# Redesigning a minibinder against a Streptomyces discoidin domain-containing protein

The target is a discoidin domain-containing protein from Streptomyces.

Target sequence: MGANPGLYGQEGWTAAATSEESAGEPGGAARAVDNDPYTHWHSDYGAALPQQLSVDTGARQRLAGVRYLPRQDGGINGRVEDYEVLVSADGERWQTVAAGSFPEDRTEFTVPFREVKARHIALKVLSEHGASDTFASVAELDAVRAR

Starting binder: MSFEEGLRLYRRIKAESRREAARIRDPADFEAVVRRIAERLGLRAELARDPFFEGLSRRRPFTAFVLYLPDDPELGFYLLYFIEERKIASMLIR

This is the structural model for those sequences.
Amino acid sequence: MGANPGLYGQEGWTAAATSEESAGEPGGAARAVDNDPYTHWHSDYGAALPQQLSVDTGARQRLAGVRYLPRQDGGINGRVEDYEVLVSADGERWQTVAAGSFPEDRTEFTVPFREVKARHIALKVLSEHGASDTFASVAELDAVRAR
Amino acid sequence: MSFEEGLRLYRRIKAESRREAARIRDPADFEAVVRRIAERLGLRAELARDPFFEGLSRRRPFTAFVLYLPDDPELGFYLLYFIEERKIASMLIR
Repeated sequence: MGANPGLYGQEGWTAAATSEESAGEPGGAARAVDNDPYTHWHSDYGAALPQQLSVDTGARQRLAGVRYLPRQDGGINGRVEDYEVLVSADGERWQTVAAGSFPEDRTEFTVPFREVKARHIALKVLSEHGASDTFASVAELDAVRAR
Repeated sequence: MSFEEGLRLYRRIKAESRREAARIRDPADFEAVVRRIAERLGLRAELARDPFFEGLSRRRPFTAFVLYLPDDPELGFYLLYFIEERKIASMLIR
């Protein structure tokens, strides 16, 4: 287990997305919660924004933020620009807890928010830094422990 | 203020910061831009002292300000300037 201080481990997490690219690359949603910075979820090449990556952490957690890591393979497609962070107790009713814009780079970014208890987290991608403004990609999505 | 009302104000703050982005060459320019945006929109601006931003800065140097309504500071509107990259990020936090 190599979890960073302040982050929940990803054991037992499952992920889903509004679309996934599998034919052109191994872009399934699980690639964003596999604790491997060199794999990533990528939305389906034929789909358009907005796209959403959703994660079931397997238990109700006390959350105080999320960590986003952009794709690490040198590609810019789907690097998230405008986003919302959502949480849910049941995976059906969602509450937005943050909104923002990530800078254009490949550095991780932690989005803090006031403590909330939830089982599910989601990153909704509204725009991207890539030129086509159609894709979403995420190398890692992590949850930040409340203190 | 509701989170939806906060999103409308956040979008104005984001738009203002993007309009000024080309003029920002260092942290002092960034602070001046933040202060102008705050004055224009009736907000207070302060250096952000949230522990989460301290953790973020260990990986890359930045300056951050929180903007908020004096009477209703529950929602935090943040502008960050990454000094080495010369890039701005923005966010709204509940």

The structures are models, and every verdict on binding is computed from a predicted interface; nothing here was measured.

## Round 1: S90P

The first mutation was on the binder's last strand, strand 4. S90 paired with the target's S101 through a hydrogen bond between the two backbones, and its side chain had no listed contact of its own.

The S90P substitution was predicted to enhance affinity for the target, and it became the incumbent. P90 kept the backbone bond and also packed against S101. Elsewhere, the binder's R60 gained a hydrogen bond to the backbone of the target's T107, while K87 lost one to the backbone of E104. Proline's extra contact with S101 may have contributed, but the contacts alone don't settle it.

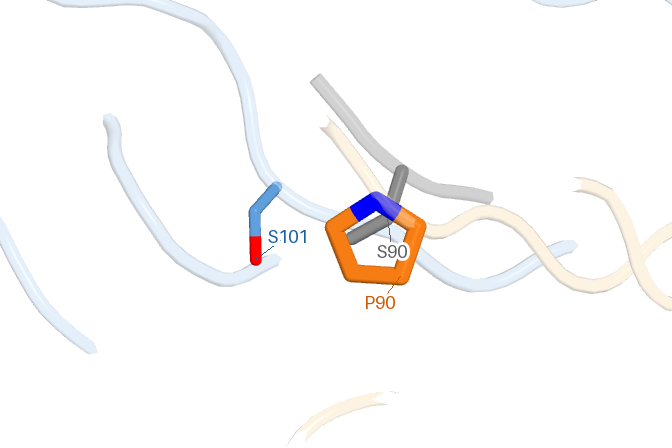
Close-up of S90P beside the target's S101, with the old side chain in gray, the new one in orange and the target residue in blue. These views use one predicted model apiece and draw its polar contacts as dashes; some don't hold up in repeat predictions, and the text doesn't count them.

## Round 2: E74D

E74 sits in a binder loop at the fringe of the interface, only just within reach of the target's R114. The mutation to aspartate kept the negative charge and shortened the side chain.

In this model, E74D appeared to leave the binder no better or worse at binding the target, so the incumbent stayed. D74 was just as marginal a neighbor of R114. The binder's F3 lost its contact with the target's A98, with no visible cost. A likely reason for the flat result is that this position had little contact to lose and its charge was unchanged.

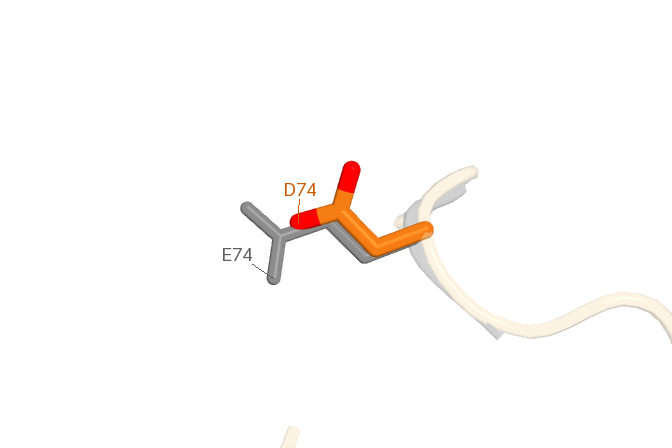
Close-up of E74D, where no target residue is close enough to be drawn.

## Round 3: Y10R

Y10 is on helix 1, where its aromatic ring lay against the target's A99 and G100. Arginine replaces that ring with a long, positively charged chain.

Y10R on the binder: predicted binding far down vs. the incumbent, which was kept. The model could not place the mutant reliably against the target, so there are no new contacts to interpret. Losing the ring that covered these two small residues is a plausible cause.

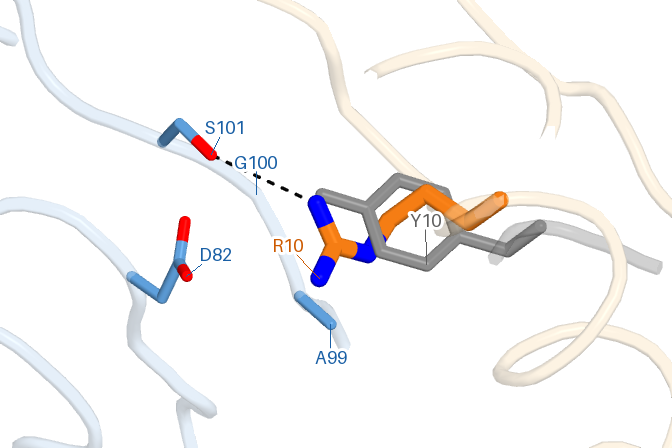
Close-up of Y10R with the target's D82, A99, G100 and S101.

## Round 4: Y10W

The next mutation returned to Y10 and its packing on A99 and G100. Tryptophan is also aromatic, but larger, and it lacks tyrosine's hydroxyl.

The Y10W change seemed to hurt, with a large predicted loss of binding, and Y10 stayed. Yet W10 still packed on both A99 and G100. The binder's K87 and A89 even picked up contacts with the target's P103 and F109, while R60 lost its hydrogen bond to the backbone of T107. These shifts don't account for so large a drop; tryptophan's extra size may be part of it.

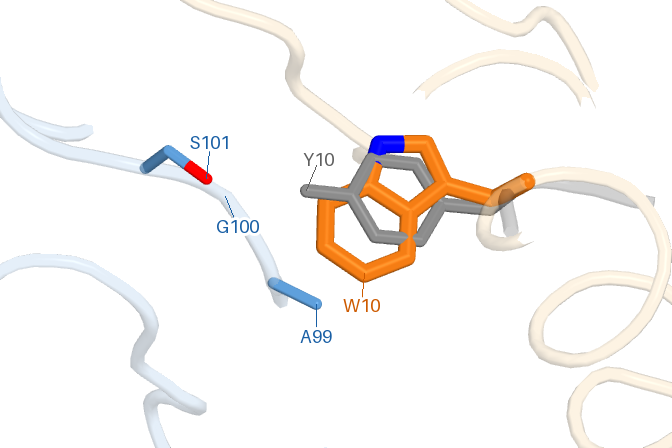
Close-up of Y10W with the target's A99, G100 and S101.

## Round 5: K14I

K14, further along helix 1, formed a salt bridge with the target's D82. Isoleucine has no charge and is greasy rather than polar.

For the K14I variant, the predicted binding affinity declined, and the incumbent held. I14 made no lasting contact with the target. K87 regained its hydrogen bond to the backbone of E104 and A89 packed on F109, but R60 lost its bond to the backbone of T107. The likeliest reason for the decline is that isoleucine cannot answer the negative charge of D82.

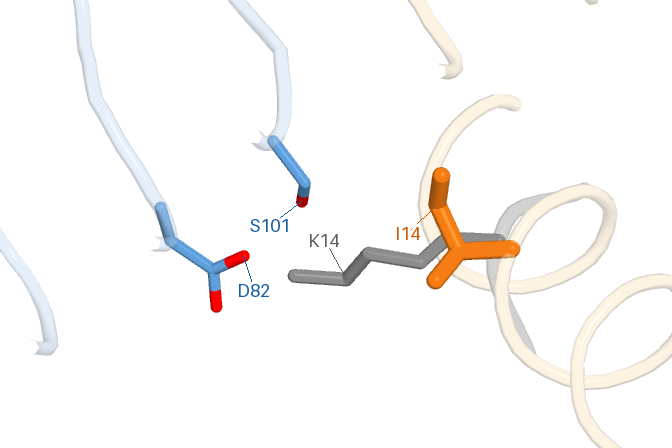
Close-up of K14I with the target's D82 and S101.

## Round 6: Y10D

Position 10 came up again, with Y10 still resting on A99 and G100. Aspartate is small, negatively charged and not aromatic.

The Y10D substitution was predicted to reduce affinity for the target, so tyrosine remained. D10 had no stable contact with the target. Nearby, K14 packed on G100, F52 on R114 and K87 on P103, but R59 lost both its packing and its salt bridge with the target's E108. As with arginine, the missing aromatic contact is a reasonable explanation.

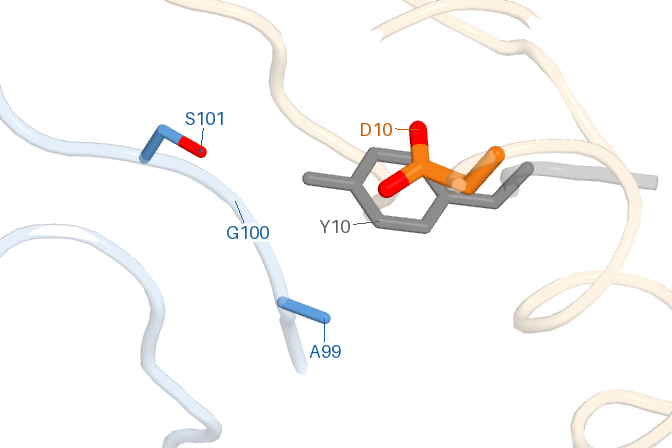
Close-up of Y10D with the target's A99, G100 and S101.

## Round 7: R60H

R60, in a binder loop, formed a salt bridge with the target's D105. It also packed on T107 and hydrogen-bonded to that residue's backbone. Histidine is shorter and mostly uncharged at neutral pH.

In this model, R60H appeared to leave the binder much worse at binding the target, and the incumbent was retained. H60 still packed on T107 and formed a hydrogen bond with it, but the salt bridge with D105 was gone. R18 also lost its hydrogen bond to S101. The lost charge pairing probably mattered, since the contact with T107 largely survived.

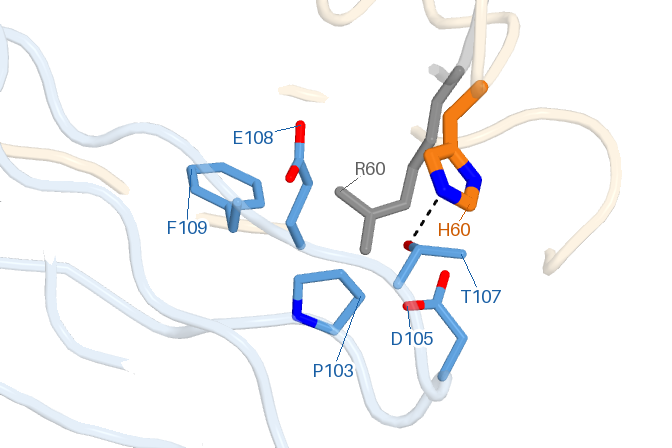
Close-up of R60H with the target's P103, D105, T107, E108 and F109.

## Round 8: P90T

This mutation revisited the proline now in the incumbent, which was bonded to S101 through its backbone and packed against it. Threonine brings back a hydroxyl, as in the original serine, with an added methyl group.

P90T on the binder: predicted binding flat vs. the incumbent, so proline stayed. T90 kept the backbone bond but not the packing on S101. Y10 gained a hydrogen bond to the backbone of S101, and K87 made new contacts with P103 and the backbone of E104. R60 lost its bond to the backbone of T107, and R94 its packing on Q95. The gains may have offset the losses.

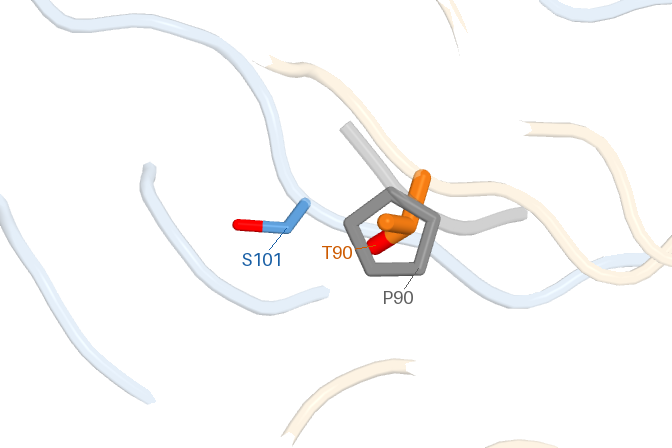
Close-up of P90T with the target's S101.

## Round 9: L92S

L92 is on strand 4, where its backbone hydrogen-bonded to the backbone of the target's A99. Its side chain had no listed target contact. Serine is smaller and polar.

The L92S change seemed to hurt, and the predicted loss was large; L92 was kept. The model gave no dependable placement for the mutant, so even the fate of the backbone bond is unclear. Leucine's greasy bulk may be needed here, perhaps to support the binder itself.

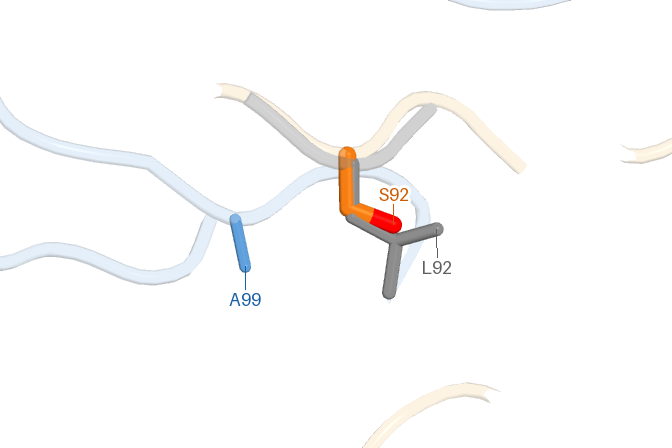
Close-up of L92S with the target's A99.

## Round 10: P90A

P90 was tested once more, this time against alanine, which has only a methyl group for a side chain. The incumbent's proline still had its backbone bond to S101 and its packing there.

For the P90A variant, the predicted binding affinity declined steeply, and proline stayed. A90 kept the backbone bond but lost the packing, and R60 lost its hydrogen bond to the backbone of T107. Threonine showed the same two losses without a penalty, so they cannot be the full explanation. Alanine's smaller side chain is one possible factor.

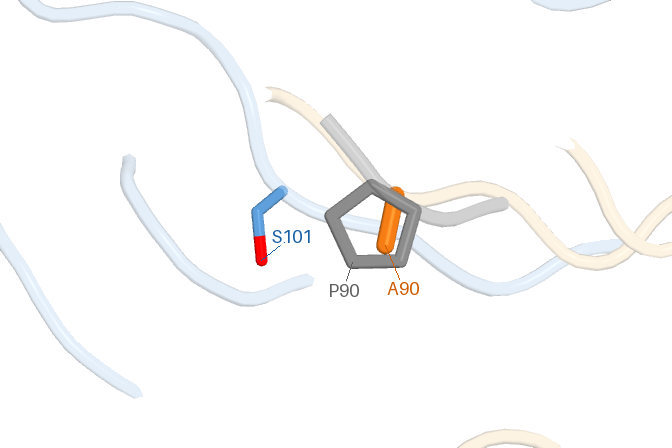
Close-up of P90A with the target's S101.

## Round 11: M91A

M91, also on strand 4, packed its long, flexible side chain on the target's F109. Alanine cuts most of that side chain away.

The M91A substitution was predicted to reduce affinity for the target, and the incumbent stood. A91 was left with only marginal proximity to Y83, A99 and G100, and R60 again lost its bond to the backbone of T107. Alanine is probably too small to cover F109.

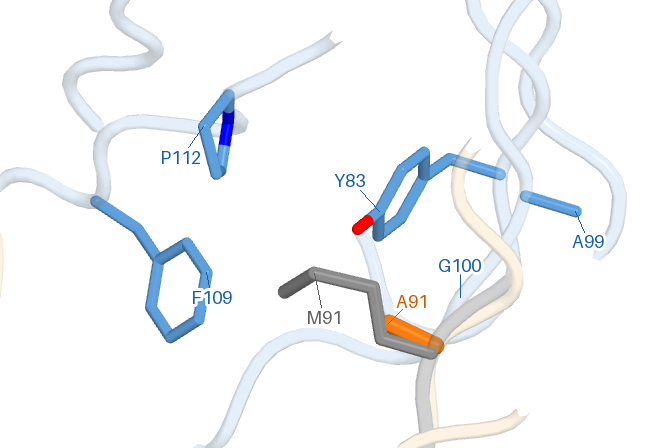
Close-up of M91A with the target's Y83, A99, G100, F109 and P112.

## Round 12: L92E

L92 returned, still tied to A99 by its backbone. Glutamate puts a negative charge where leucine was greasy.

In this model, L92E appeared to leave the binder far worse at binding the target, and leucine was kept. Again the mutant had no trustworthy placement, so there are no contacts to compare. A charged side chain replacing a nonpolar one is a plausible cause.

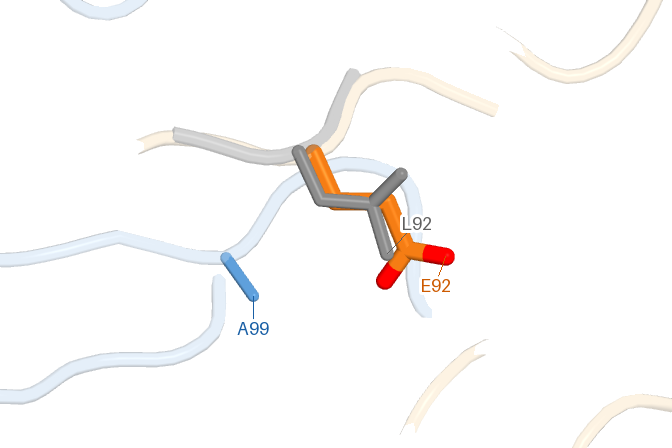
Close-up of L92E with the target's A99.

## Round 13: R94Q

R94 is the binder's last residue. Its backbone bonded to those of the target's V97 and R114, while its side chain packed on Q95 and V97 and hydrogen-bonded to the backbone of T96. Glutamine is shorter and uncharged.

R94Q on the binder: predicted binding flat vs. the incumbent, which was unchanged. Q94 kept both backbone bonds and the packing on V97, and it exchanged the other side-chain contacts for a hydrogen bond to Q95. The surviving backbone bonds may explain why losing the charge cost so little.

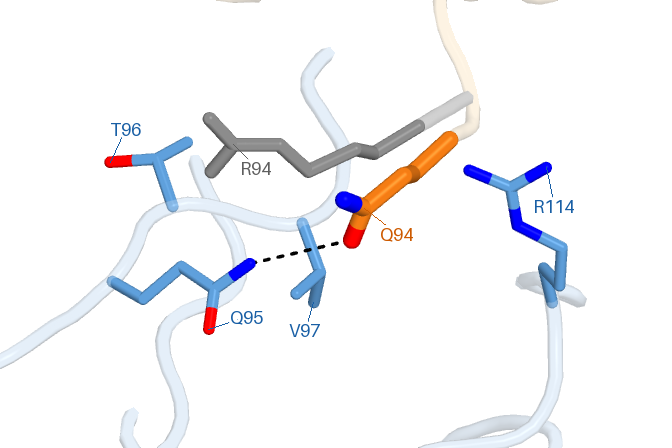
Close-up of R94Q with the target's Q95, T96, V97 and R114.

## Round 14: I93F

I93, on strand 4, packed on the target's P112 and F113. Phenylalanine is also nonpolar, but larger and aromatic.

The I93F change seemed to help, with a plain gain in predicted binding, and it joined S90P in a new incumbent. F93 kept both contacts and added A98. L7 now packed on T96, F52 on T110, and K87 formed a salt bridge with E104. In exchange, F3 lost A98, R18 its salt bridge with E81, and R94 its packing on Q95. The larger ring probably covers more of this nonpolar surface.

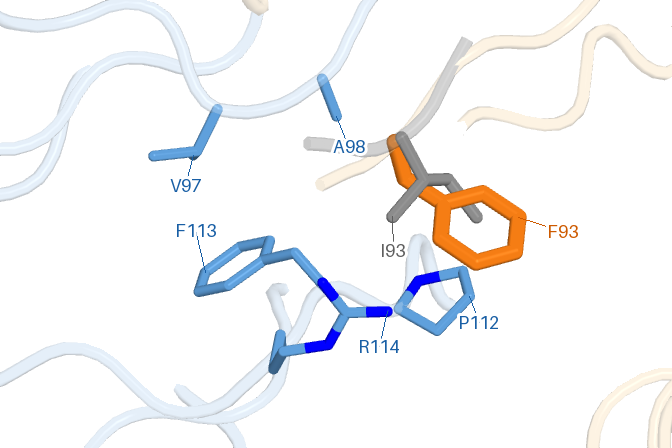
Close-up of I93F with the target's V97, A98, P112, F113 and R114.

## Round 15: F93Y

The new F93, packed on A98, P112 and F113, was then changed to tyrosine. This keeps the ring and adds a hydroxyl.

For the F93Y variant, the predicted binding affinity declined, so phenylalanine stayed. Y93 packed on the same three residues, and the only listed loss was R60's hydrogen bond to the backbone of T107. The polar hydroxyl may be poorly suited to such nonpolar surroundings.

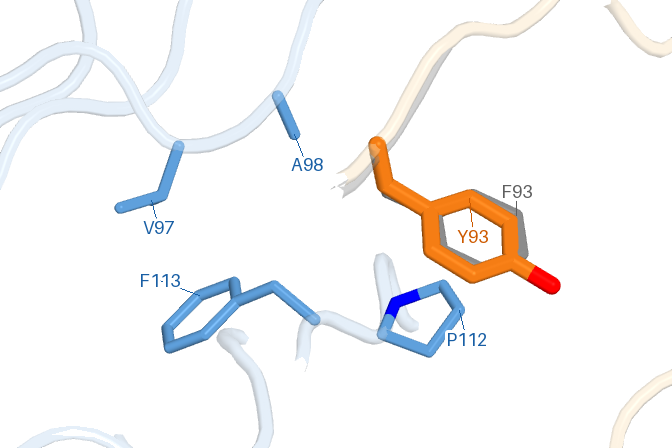
Close-up of F93Y with the target's V97, A98, P112 and F113.

## Round 16: L92M

L92 still had its backbone bond to A99. Methionine is nonpolar too, but longer and unbranched.

The L92M substitution was predicted to reduce affinity for the target by a wide margin, and leucine remained. M92 kept the backbone bond. F3 regained A98 and R18 regained E81, while L7 lost T96, Y10 its bond to the backbone of G100, and R11 its salt bridge with E84. Leucine's particular shape may matter, since a greasy side chain alone was not enough.

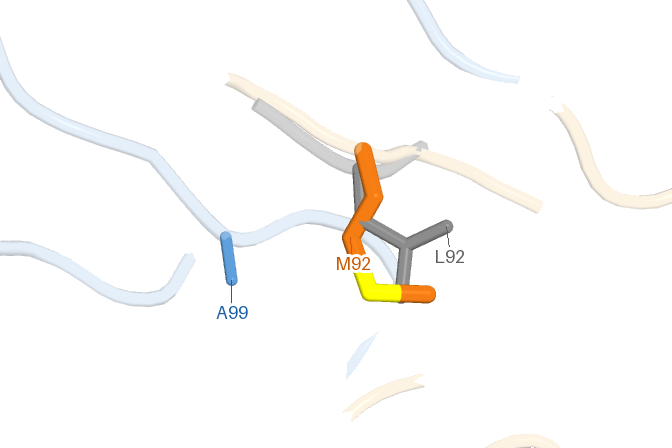
Close-up of L92M with the target's A99.

## Round 17: L7W

L7, on helix 1, packed on the target's T96. Tryptophan is much larger.

In this model, L7W appeared to leave the binder far worse at binding the target, and the incumbent was kept. The mutant could not be positioned with any certainty, so its contacts are unknown. Tryptophan's bulk may simply be too much here.

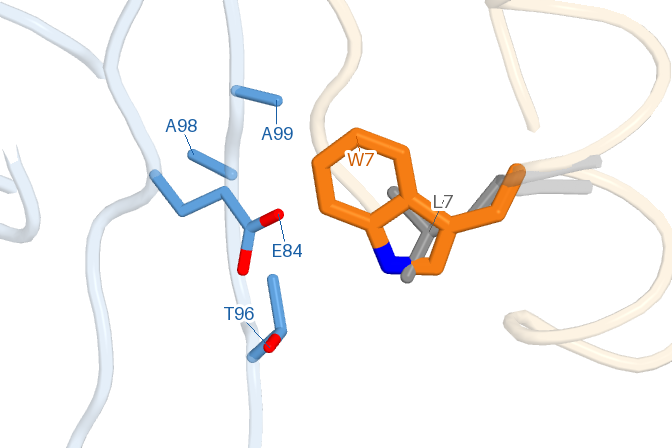
Close-up of L7W with the target's E84, T96, A98 and A99.

## Round 18: F52M

F52, on helix 3, packed on the target's T110 and P112. Methionine stays nonpolar but gives up the aromatic ring.

F52M on the binder: predicted binding down vs. the incumbent, which kept its phenylalanine. M52 still packed on P112 but no longer on T110. Losing the ring's broad nonpolar surface is a likely reason.

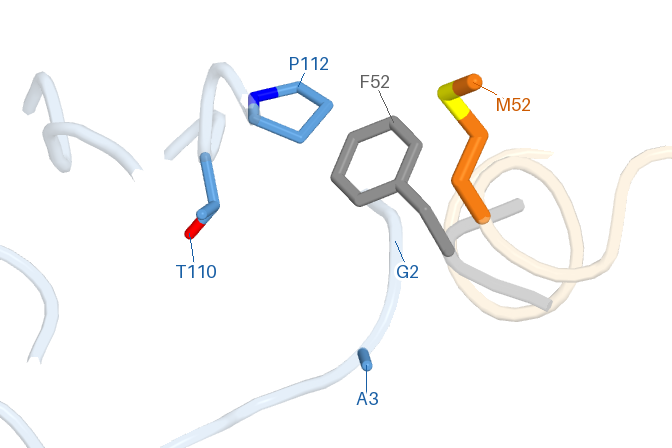
Close-up of F52M with the target's G2, A3, T110 and P112.

## The final design

The best design was the starting binder with S90P + I93F, predicted to bind far better than the start.

Final binder: MSFEEGLRLYRRIKAESRREAARIRDPADFEAVVRRIAERLGLRAELARDPFFEGLSRRRPFTAFVLYLPDDPELGFYLLYFIEERKIAPMLFR

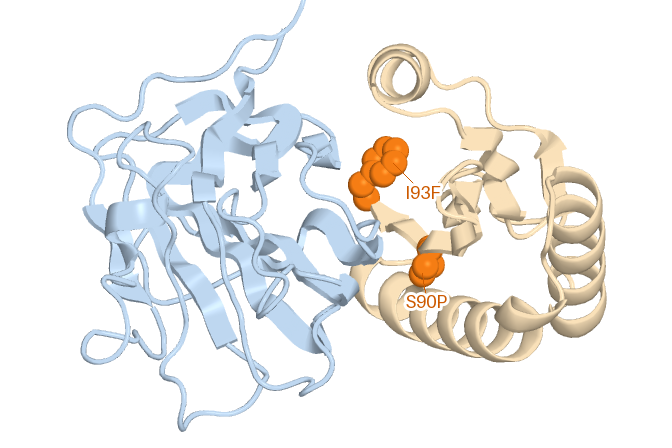
The whole final complex, with the target in pale blue, the binder in pale orange and the side chains that differ from the start as orange spheres.

## What this target wants from a binder

The predictions favor a binder whose last strand pairs with the target's backbone at A99 and S101 while its side chains cover nonpolar surface. Position 93 favors a large, purely nonpolar ring against A98, P112 and F113: phenylalanine outscored both isoleucine and tyrosine. Position 91 needs more reach than alanine to cover F109, and position 52 favors phenylalanine over methionine beside T110 and P112.

Position 92 should stay leucine, since serine, glutamate and methionine all cost dearly, even though its side chain has no listed target contact. At position 90, proline and threonine scored alike, ahead of serine, and alanine fared badly; the contacts don't fully explain that order.

On helix 1, position 10 favors tyrosine over A99 and G100, and neither a larger ring nor a charged side chain replaced it. Position 7 should not be filled with tryptophan. The target's acidic residues call for positive partners: lysine at 14 for D82 and arginine at 60 for D105. Charge matters less at the edges, where R94Q and E74D changed little.

One contact deserves caution. The bond from R60 to the backbone of T107 vanished in several weaker variants, but also in P90T, which held level, so its loss alone is a poor warning sign.